# Fitting a nanobody to an HMA domain

An exposed tryptophan and leucine offer a binder greasy surface to bury, but when lysine, arginine and acidic side chains lie close by, it must do so without stranding their charges away from water. That was the problem posed by this site on an HMA domain-containing protein from Candidatus Pacearchaeota. All structures and binding outcomes here were computed, and none came from an assay.

Target sequence: MEKEINFAIKKGVYCSWCADLMKKTLNQHFALKEIDVDVVKEKVHLITYKRISPKSIILFLKKRGYGLVEEKCISSK

Starting nanobody: QVQLVESGGGLVQAGGSLRLSCAASGSTSSVEPYGWYRQAPGKERELVAAINTLVPFEYYADSVKGRFTISRDNAKNTVYLQMNSLKPEDTAVYYCAAPEYPGKRAYWGQGTQVTVSS

In silico complex, binder last:
């Protein structure tokens, strides 16, 4: 089952090729359908093929110099 | 401003080895990360390896894992790509990349040709 996960970037993505490295690294470790990294807005949007803990993604990227926090919807939709 | 100069390319037989160098000069030599890209004729440029010097980690494309090793000599501001067990599929122009701050672009070298004969 596909799942959408969103993050705000706090550090580590300073340029478009830094974003490319992040995407390549994530694709190598996680089963992801879609990765979108918006360097200007400092956002990451993922679509996964199966349930993946947002925390495991945060920890994986932290070890590689990227600081992300999960963006959760507070208001109902 | 950063300048990147690649060297070490050439013609080598399959199974052989080459060591590529990327000498960085200018005010941003401590800029993270450094990467090696390659582009074969008729193909898109692909990221081969990358090294982060501030938070130690290395990235390798699946096609080169176990055969290529990236390293950096911080004193010389030089990034290396040790290429072992070379295959004809590794034939490409190899480019060194570094990030531009704050312009959010990459600095690229002019490339060095690697040709692997069977």
């Amino acid at each position: 089952m596909e799942k959408e996960i969103n993050f705000a970037i706090k550090k580590g993505v300073y340029c478009s090729w830094c974003a490319d490295l992040m995407k390549k690294t994530l694709n190598q470790h996680f089963a992801l359908k879609e990765i979108d990294v918006d360097v200007v807005k400092e956002k990451v949007h993922l679509i996964t093929y199966k349930r993946i803990s947002p925390k495991s993604i945060i920890l994986f990227l932290k070890k590689r110099g990227y600081g992300l926090v999960e963006e959760k919807c507070i208001s109902s939709k | 401003q950063v300048q990147l100069v690649e060297s070490g390319g050439g013609l080598v037989q399959a199974g052989g080895s080459l060591r590529l160098s990327c000498a960085a000069s200018g005010s941003t030599s401590s800029v993270e990360p450094y990467g090696w890209y390659r582009q074969a004729p008729g193909k898109e440029r692909e990221l081969v390896a990358a090294i982060n010097t501030l938070v130690p980690f290395e990235y390798y494309a699946d096609s080169v894992k176990g055969r290529f090793t990236i390293s950096r000599d911080n004193a010389k501001n030089t990034v290396y790509l040790q290429m072992n067990s070379l295959k004809p599929e590794d034939t490409a122009v190899y480019y060194c990349a570094a990030p531009e701050y704050p312009g959010k672009r990459a600095y690229w070298g002019q490339g060095t040709q690697v040709t692997v004969s069977s």

Numbering runs sequentially along each chain, without an antibody scheme. Every change was made in the nanobody and compared with the baseline, the best design up to that point.

## CDR1 and CDR2 against the target's helices

Following P33L, the complex showed improved predicted binding, and this design became the baseline. In CDR1, Leu33 lay against the target's Trp17 and Leu21 just as proline had, while the binder's Ala50 lost touch with Trp17. With the same partners on hand, leucine may simply have fitted this nonpolar patch better.

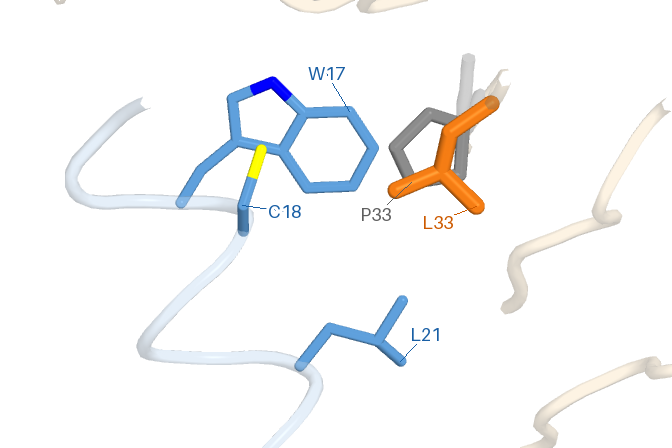
P33L beside the target's Trp17, Cys18 and Leu21, with the old side chain gray, the new one orange and target residues blue. Dashes in these pictures mark polar contacts in a single prediction; the text counts only contacts that most of the models share.

There was reason to expect that E32L/L33F made binding weaker. Position 32 traded a hydrogen bond to the target's Tyr14 for nonpolar contact, and Phe33 kept Leu21 but lost Trp17. The binder's Leu47 and Phe57 also came away from Leu21, and its Pro99 from Cys18. Either change could have caused this loosening, and both were dropped.

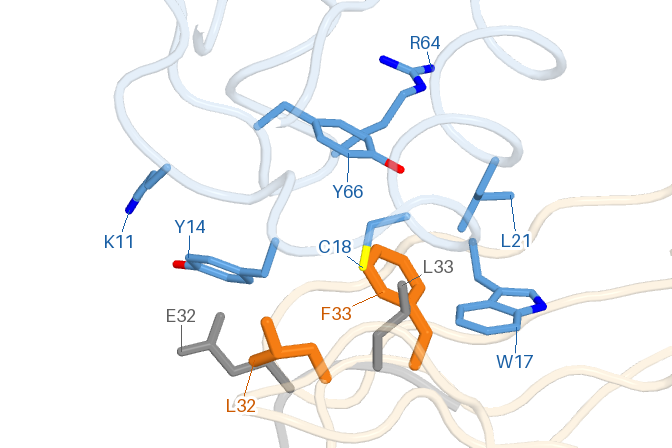
E32L/L33F with target residues including Tyr14, Trp17 and Leu21.

In our computational screen, L33V was predicted to leave binding about the same. The shorter valine reached the target's Trp17 but not Leu21, while the binder's Lys104 gained a salt bridge to Glu42. Loss and gain may have balanced, and leucine stayed.

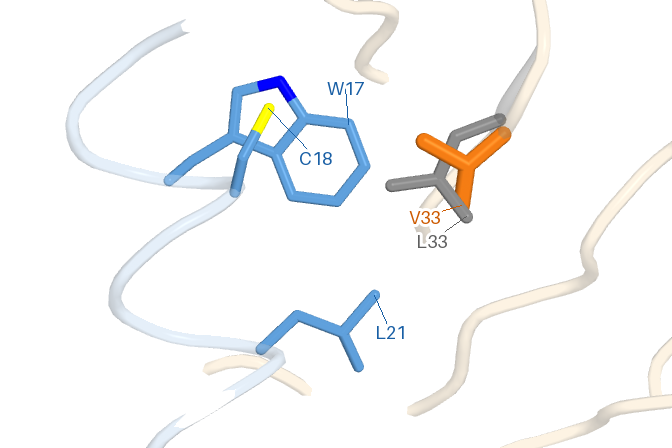
L33V near the target's Trp17, Cys18 and Leu21.

Following Y59N, modelled binding was severely impaired, and the change was discarded. In CDR2, Tyr59 had stretched across the target's helical Leu21, Lys24, Thr25 and Gln28. With asparagine, the nanobody could not be placed reliably, suggesting that a small amide was a poor substitute for that broad ring.

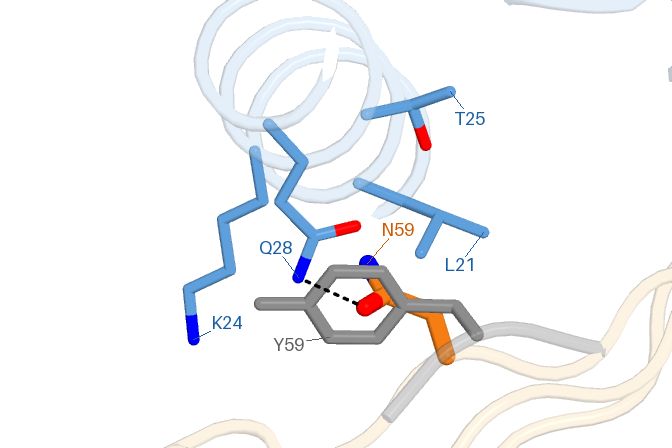
Y59N with the target's Leu21, Lys24, Thr25 and Gln28.

L33W was expected to make binding weaker and was not kept. Trp33 retained the target's Trp17 and Leu21 and extended to Arg64 and Tyr66, but the binder's Ala97 lost its contact with Trp17. Touching more of the target did not help, perhaps because the large ring disturbed the fit nearby.

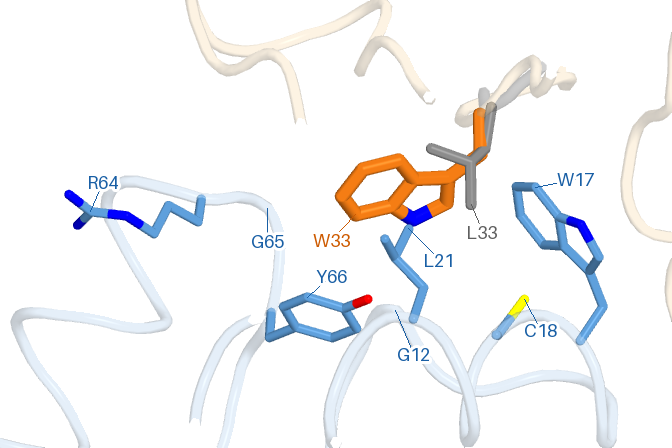
L33W among target residues including Trp17, Leu21, Arg64 and Tyr66.

## CDR3 and CDR1 around the target's Trp17

Our screen predicted that A97L/A106S strengthened binding, and the pair entered the baseline. Both CDR3 alanines had rested against the target's Trp17. Leu97 offered it more nonpolar surface and Ser106 made a hydrogen bond to it, although the binder's Tyr59 lost Thr25. Tryptophan suits both kinds of partner, having a greasy ring and a polar NH, but neither change could be credited alone.

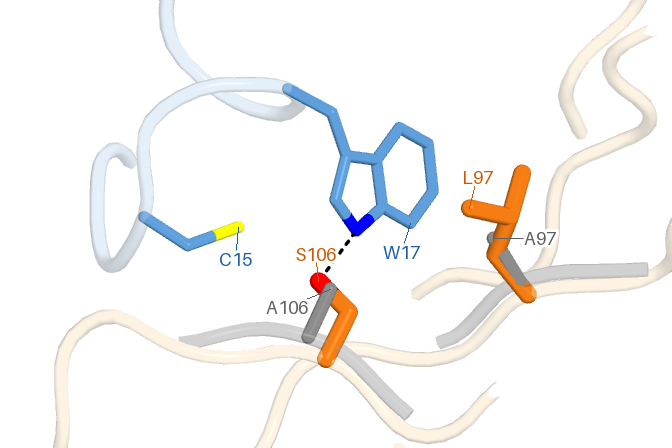
A97L/A106S beside the target's Cys15 and Trp17.

Following L33Y, the complex showed greatly impaired predicted binding, so leucine was retained. Leu33 had by then been touching the target's Trp17, Cys18 and Leu21, and tyrosine kept all but Cys18. That modest difference did not explain so large a drop.

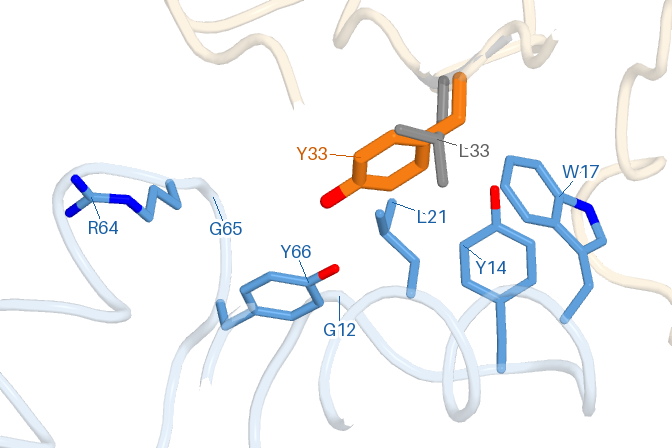
L33Y among target residues including Tyr14, Trp17 and Leu21.

There was reason to expect that E100Q made binding neither stronger nor weaker. Neither glutamate nor glutamine at this CDR3 position had a lasting contact with the target, so removing the charge presumably mattered little. Glu100 stayed.

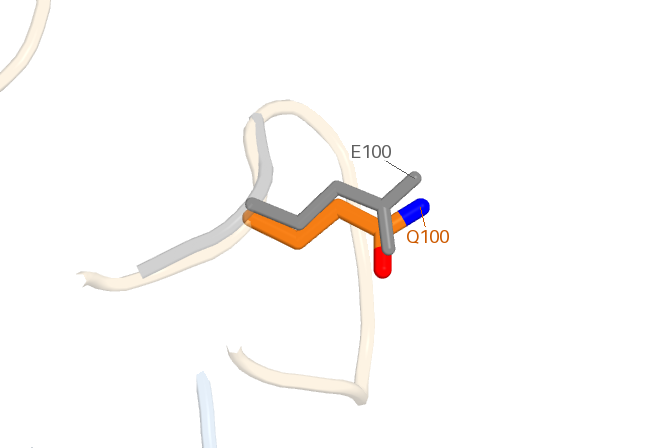
E100Q, with no target residue near enough to draw.

In the computation, L33F/P99G left binding about unchanged and was not adopted. Phe33 held the target's Trp17 and Leu21, exchanging Cys18 for Tyr66. Gly99 gave up proline's packing on Trp17 and Cys18 but made a backbone hydrogen bond to Tyr14. The binder's Glu32 also paired with Lys11, and its Ser106 met Cys15. These new interactions may have offset the lost packing.

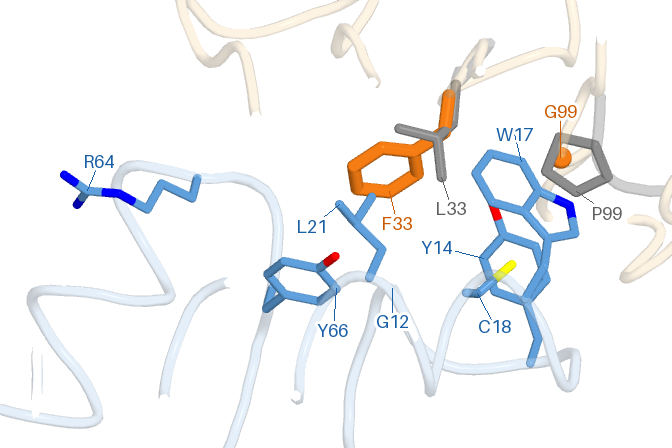
L33F/P99G with target residues including Tyr14, Trp17, Cys18, Leu21 and Tyr66.

## The rim of the interface

Following L54E, the modelled complex showed essentially unchanged binding, and the baseline stood. This CDR2 position had no consistent target partner before or after, which probably explained why even exchanging a hydrocarbon for a charge had so little effect.

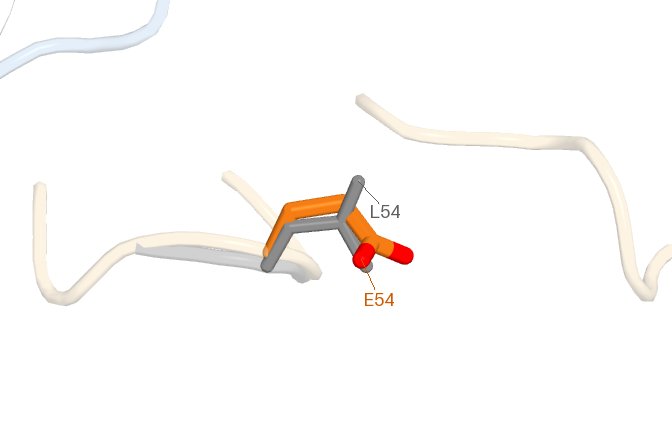
L54E, with no target residue close enough to be shown.

V55T/E100Q was expected to make binding weaker and was set aside. In CDR2, Val55 had leaned on the target's Arg64, whereas threonine only grazed Lys63, Arg64 and Gly65. Gln100 again found no partner. Elsewhere, the binder's Pro99 gained Tyr14 and its Leu47 lost Lys24. Since E100Q alone had been neutral, V55T was the likelier cause, perhaps because a hydroxyl suited arginine's hydrocarbon stem less than a methyl did.

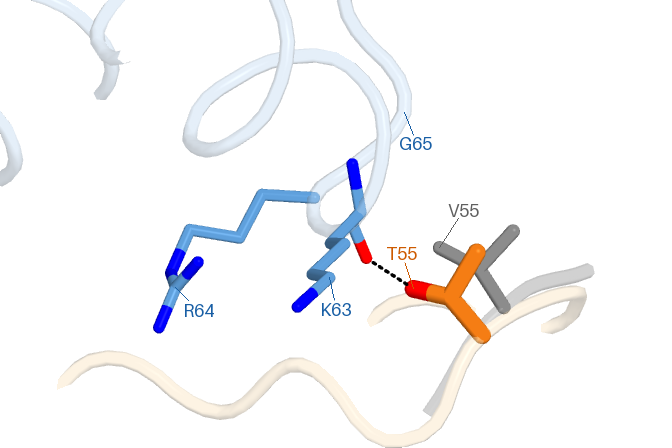
V55T beside the target's Lys63, Arg64 and Gly65.

In our screen, L33Y/G103S was predicted to leave binding about the same, and it was not kept. This time Tyr33 preserved leucine's contacts, added the target's Gly12 and Tyr14, and hydrogen-bonded to the Gly12 backbone. The binder's Glu32 formed a salt bridge with Lys11. Position 103 in CDR3 stayed out of steady contact, so any rescue of the tyrosine was presumably indirect, possibly through loop shape.

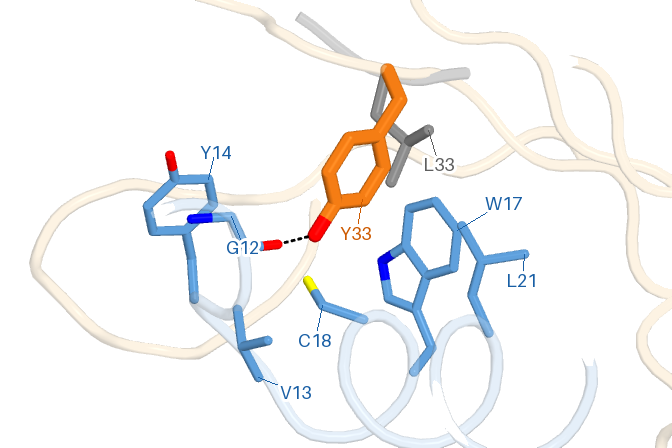
L33Y with target residues including Gly12, Tyr14, Trp17, Cys18 and Leu21.

## CDR3 between the target's Trp17 and Glu42

Following P99A/K104R, predicted binding improved, and both changes joined the baseline. Ala99 kept the target's Trp17 but released Cys18. Lys104 had only brushed Tyr14, Cys15 and Ser16, while arginine settled against Tyr14 and formed a salt bridge with Glu42 on a strand. Its long side chain and flat, charged tip plausibly served both partners, though the two changes were never separated.

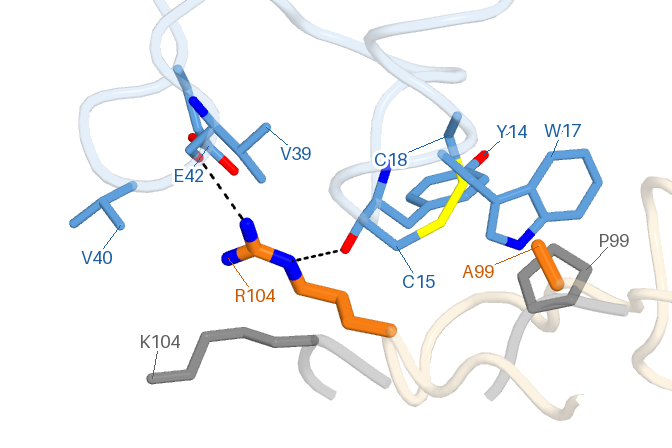
P99A/K104R with target residues including Tyr14, Trp17, Cys18 and Glu42.

There was reason to expect that L97V made binding stronger, and it was carried forward. Valine packed against the target's Trp17 as leucine had, and the backbone of the binder's Ala98 gained a hydrogen bond to that tryptophan. The shorter side chain may have let the main chain approach while preserving nonpolar contact.

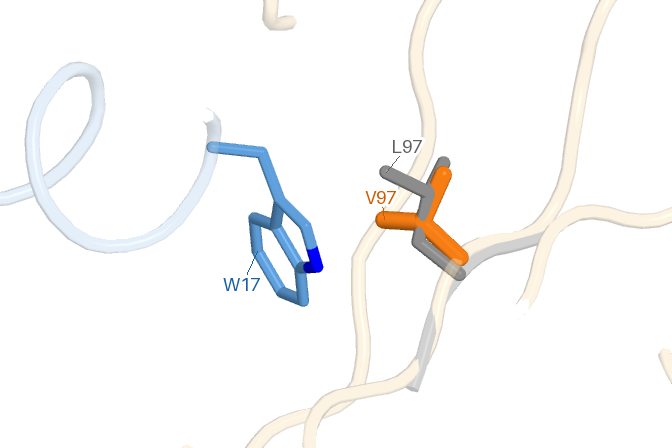
L97V beside the target's Trp17.

## CDR2 and CDR3 across the site

In our screen, Y59K was predicted to weaken binding sharply and was rejected. Tyr59 had covered the target's Leu21, Lys24 and Gln28, but lysine yielded no trustworthy binding arrangement. A positive charge near Lys24 may have hurt, yet neutral asparagine had fared badly too, pointing to loss of the ring as the shared cause.

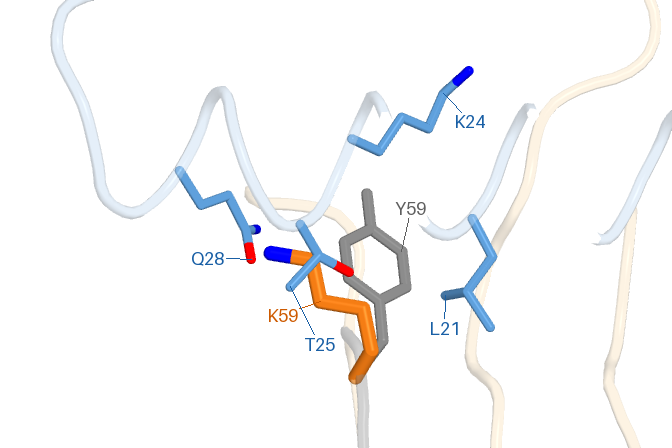
Y59K laid onto the earlier design's pose, with the target's Leu21, Lys24, Thr25 and Gln28.

Following A98I, the complex showed little change in predicted binding, so Ala98 remained. The hydrogen bond to the target's Trp17 survived, as suits a bond made by the backbone. The binder's Tyr59 regained Thr25, its Trp108 met Trp17, and its Glu100 backbone bonded to Tyr14. Against that, its Leu47 lost Lys24 and its Arg104 lost the Glu42 salt bridge, apparently an even trade.

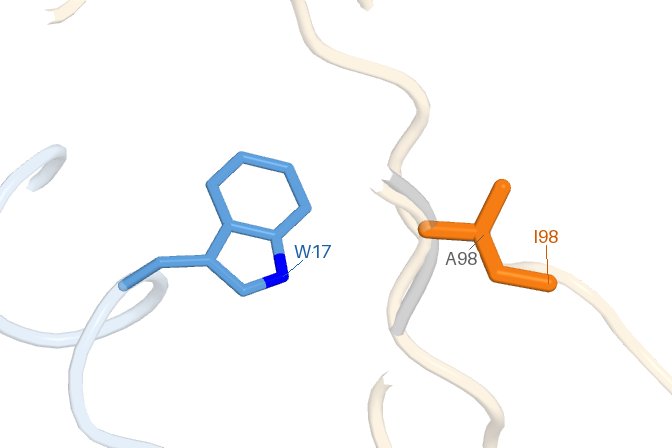
A98I beside the target's Trp17.

N52Q/Y101W was expected to make binding weaker and was dropped. In CDR2, Asn52 had scarcely reached the target's Arg64 and Gly65, and glutamine hydrogen-bonded to the Arg64 backbone. In CDR3, Trp101 lay against Tyr14 as tyrosine had. The binder's Leu47 gained Trp17, but its Phe57 lost Leu21. That lost packing may have outweighed the new bond, with neither change clearly responsible.

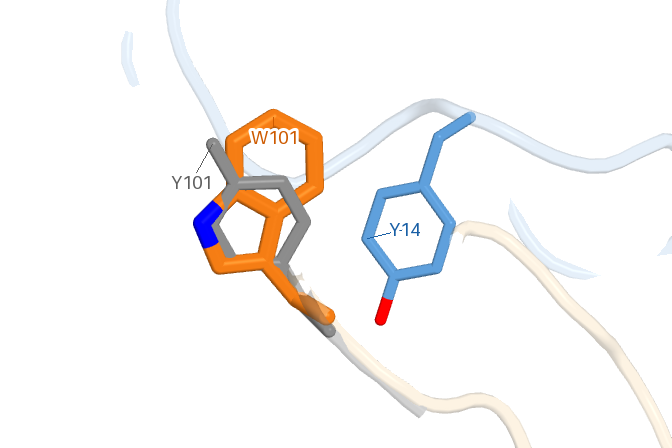
Y101W beside the target's Tyr14.

## The whole interface

The best design was the baseline established by L97V. Relative to the start it carried P33L/A97V/P99A/K104R/A106S, and it was predicted to bind far better, with a confidently modelled interface.

Final nanobody: QVQLVESGGGLVQAGGSLRLSCAASGSTSSVELYGWYRQAPGKERELVAAINTLVPFEYYADSVKGRFTISRDNAKNTVYLQMNSLKPEDTAVYYCVAAEYPGRRSYWGQGTQVTVSS

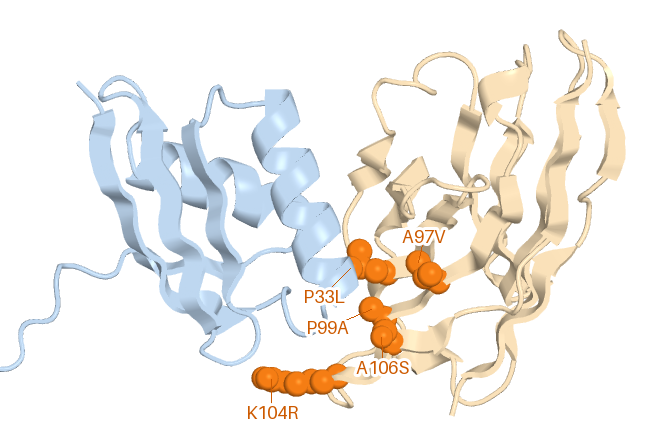
The final complex, with the target pale blue, the binder pale orange and side chains that differ from the start as orange spheres.

The predictions favored close nonpolar packing around the target's Trp17 and Leu21. Binder position 33 did best with a medium aliphatic side chain, leucine or the comparable valine. Position 97 preferred valine to leucine, alongside a backbone hydrogen bond from position 98 to Trp17. The binder's Tyr59 seemed essential across Leu21, Lys24 and Gln28, supported by Leu47 and Phe57, with Val55 against Arg64.

Around that core, the favored design met polar groups with polar partners. Its Tyr37 hydrogen-bonded to the target's Asp20, its Asp62 and Tyr60 backbone to Gln28, and its Arg104 bridged to Glu42 while joining Tyr101 against Tyr14. Arg104, Ala99 and Ser106 each helped only as part of a paired change, and Ser106 ended up against Cys15.

Changes at binder positions 54 and 100 offered no predicted gain on their own. The predictions argued against replacing Tyr59 with a small polar or positively charged residue, probably against making position 55 polar, and against aromatic rings at position 33, which at best broke even when accompanied by a CDR3 change.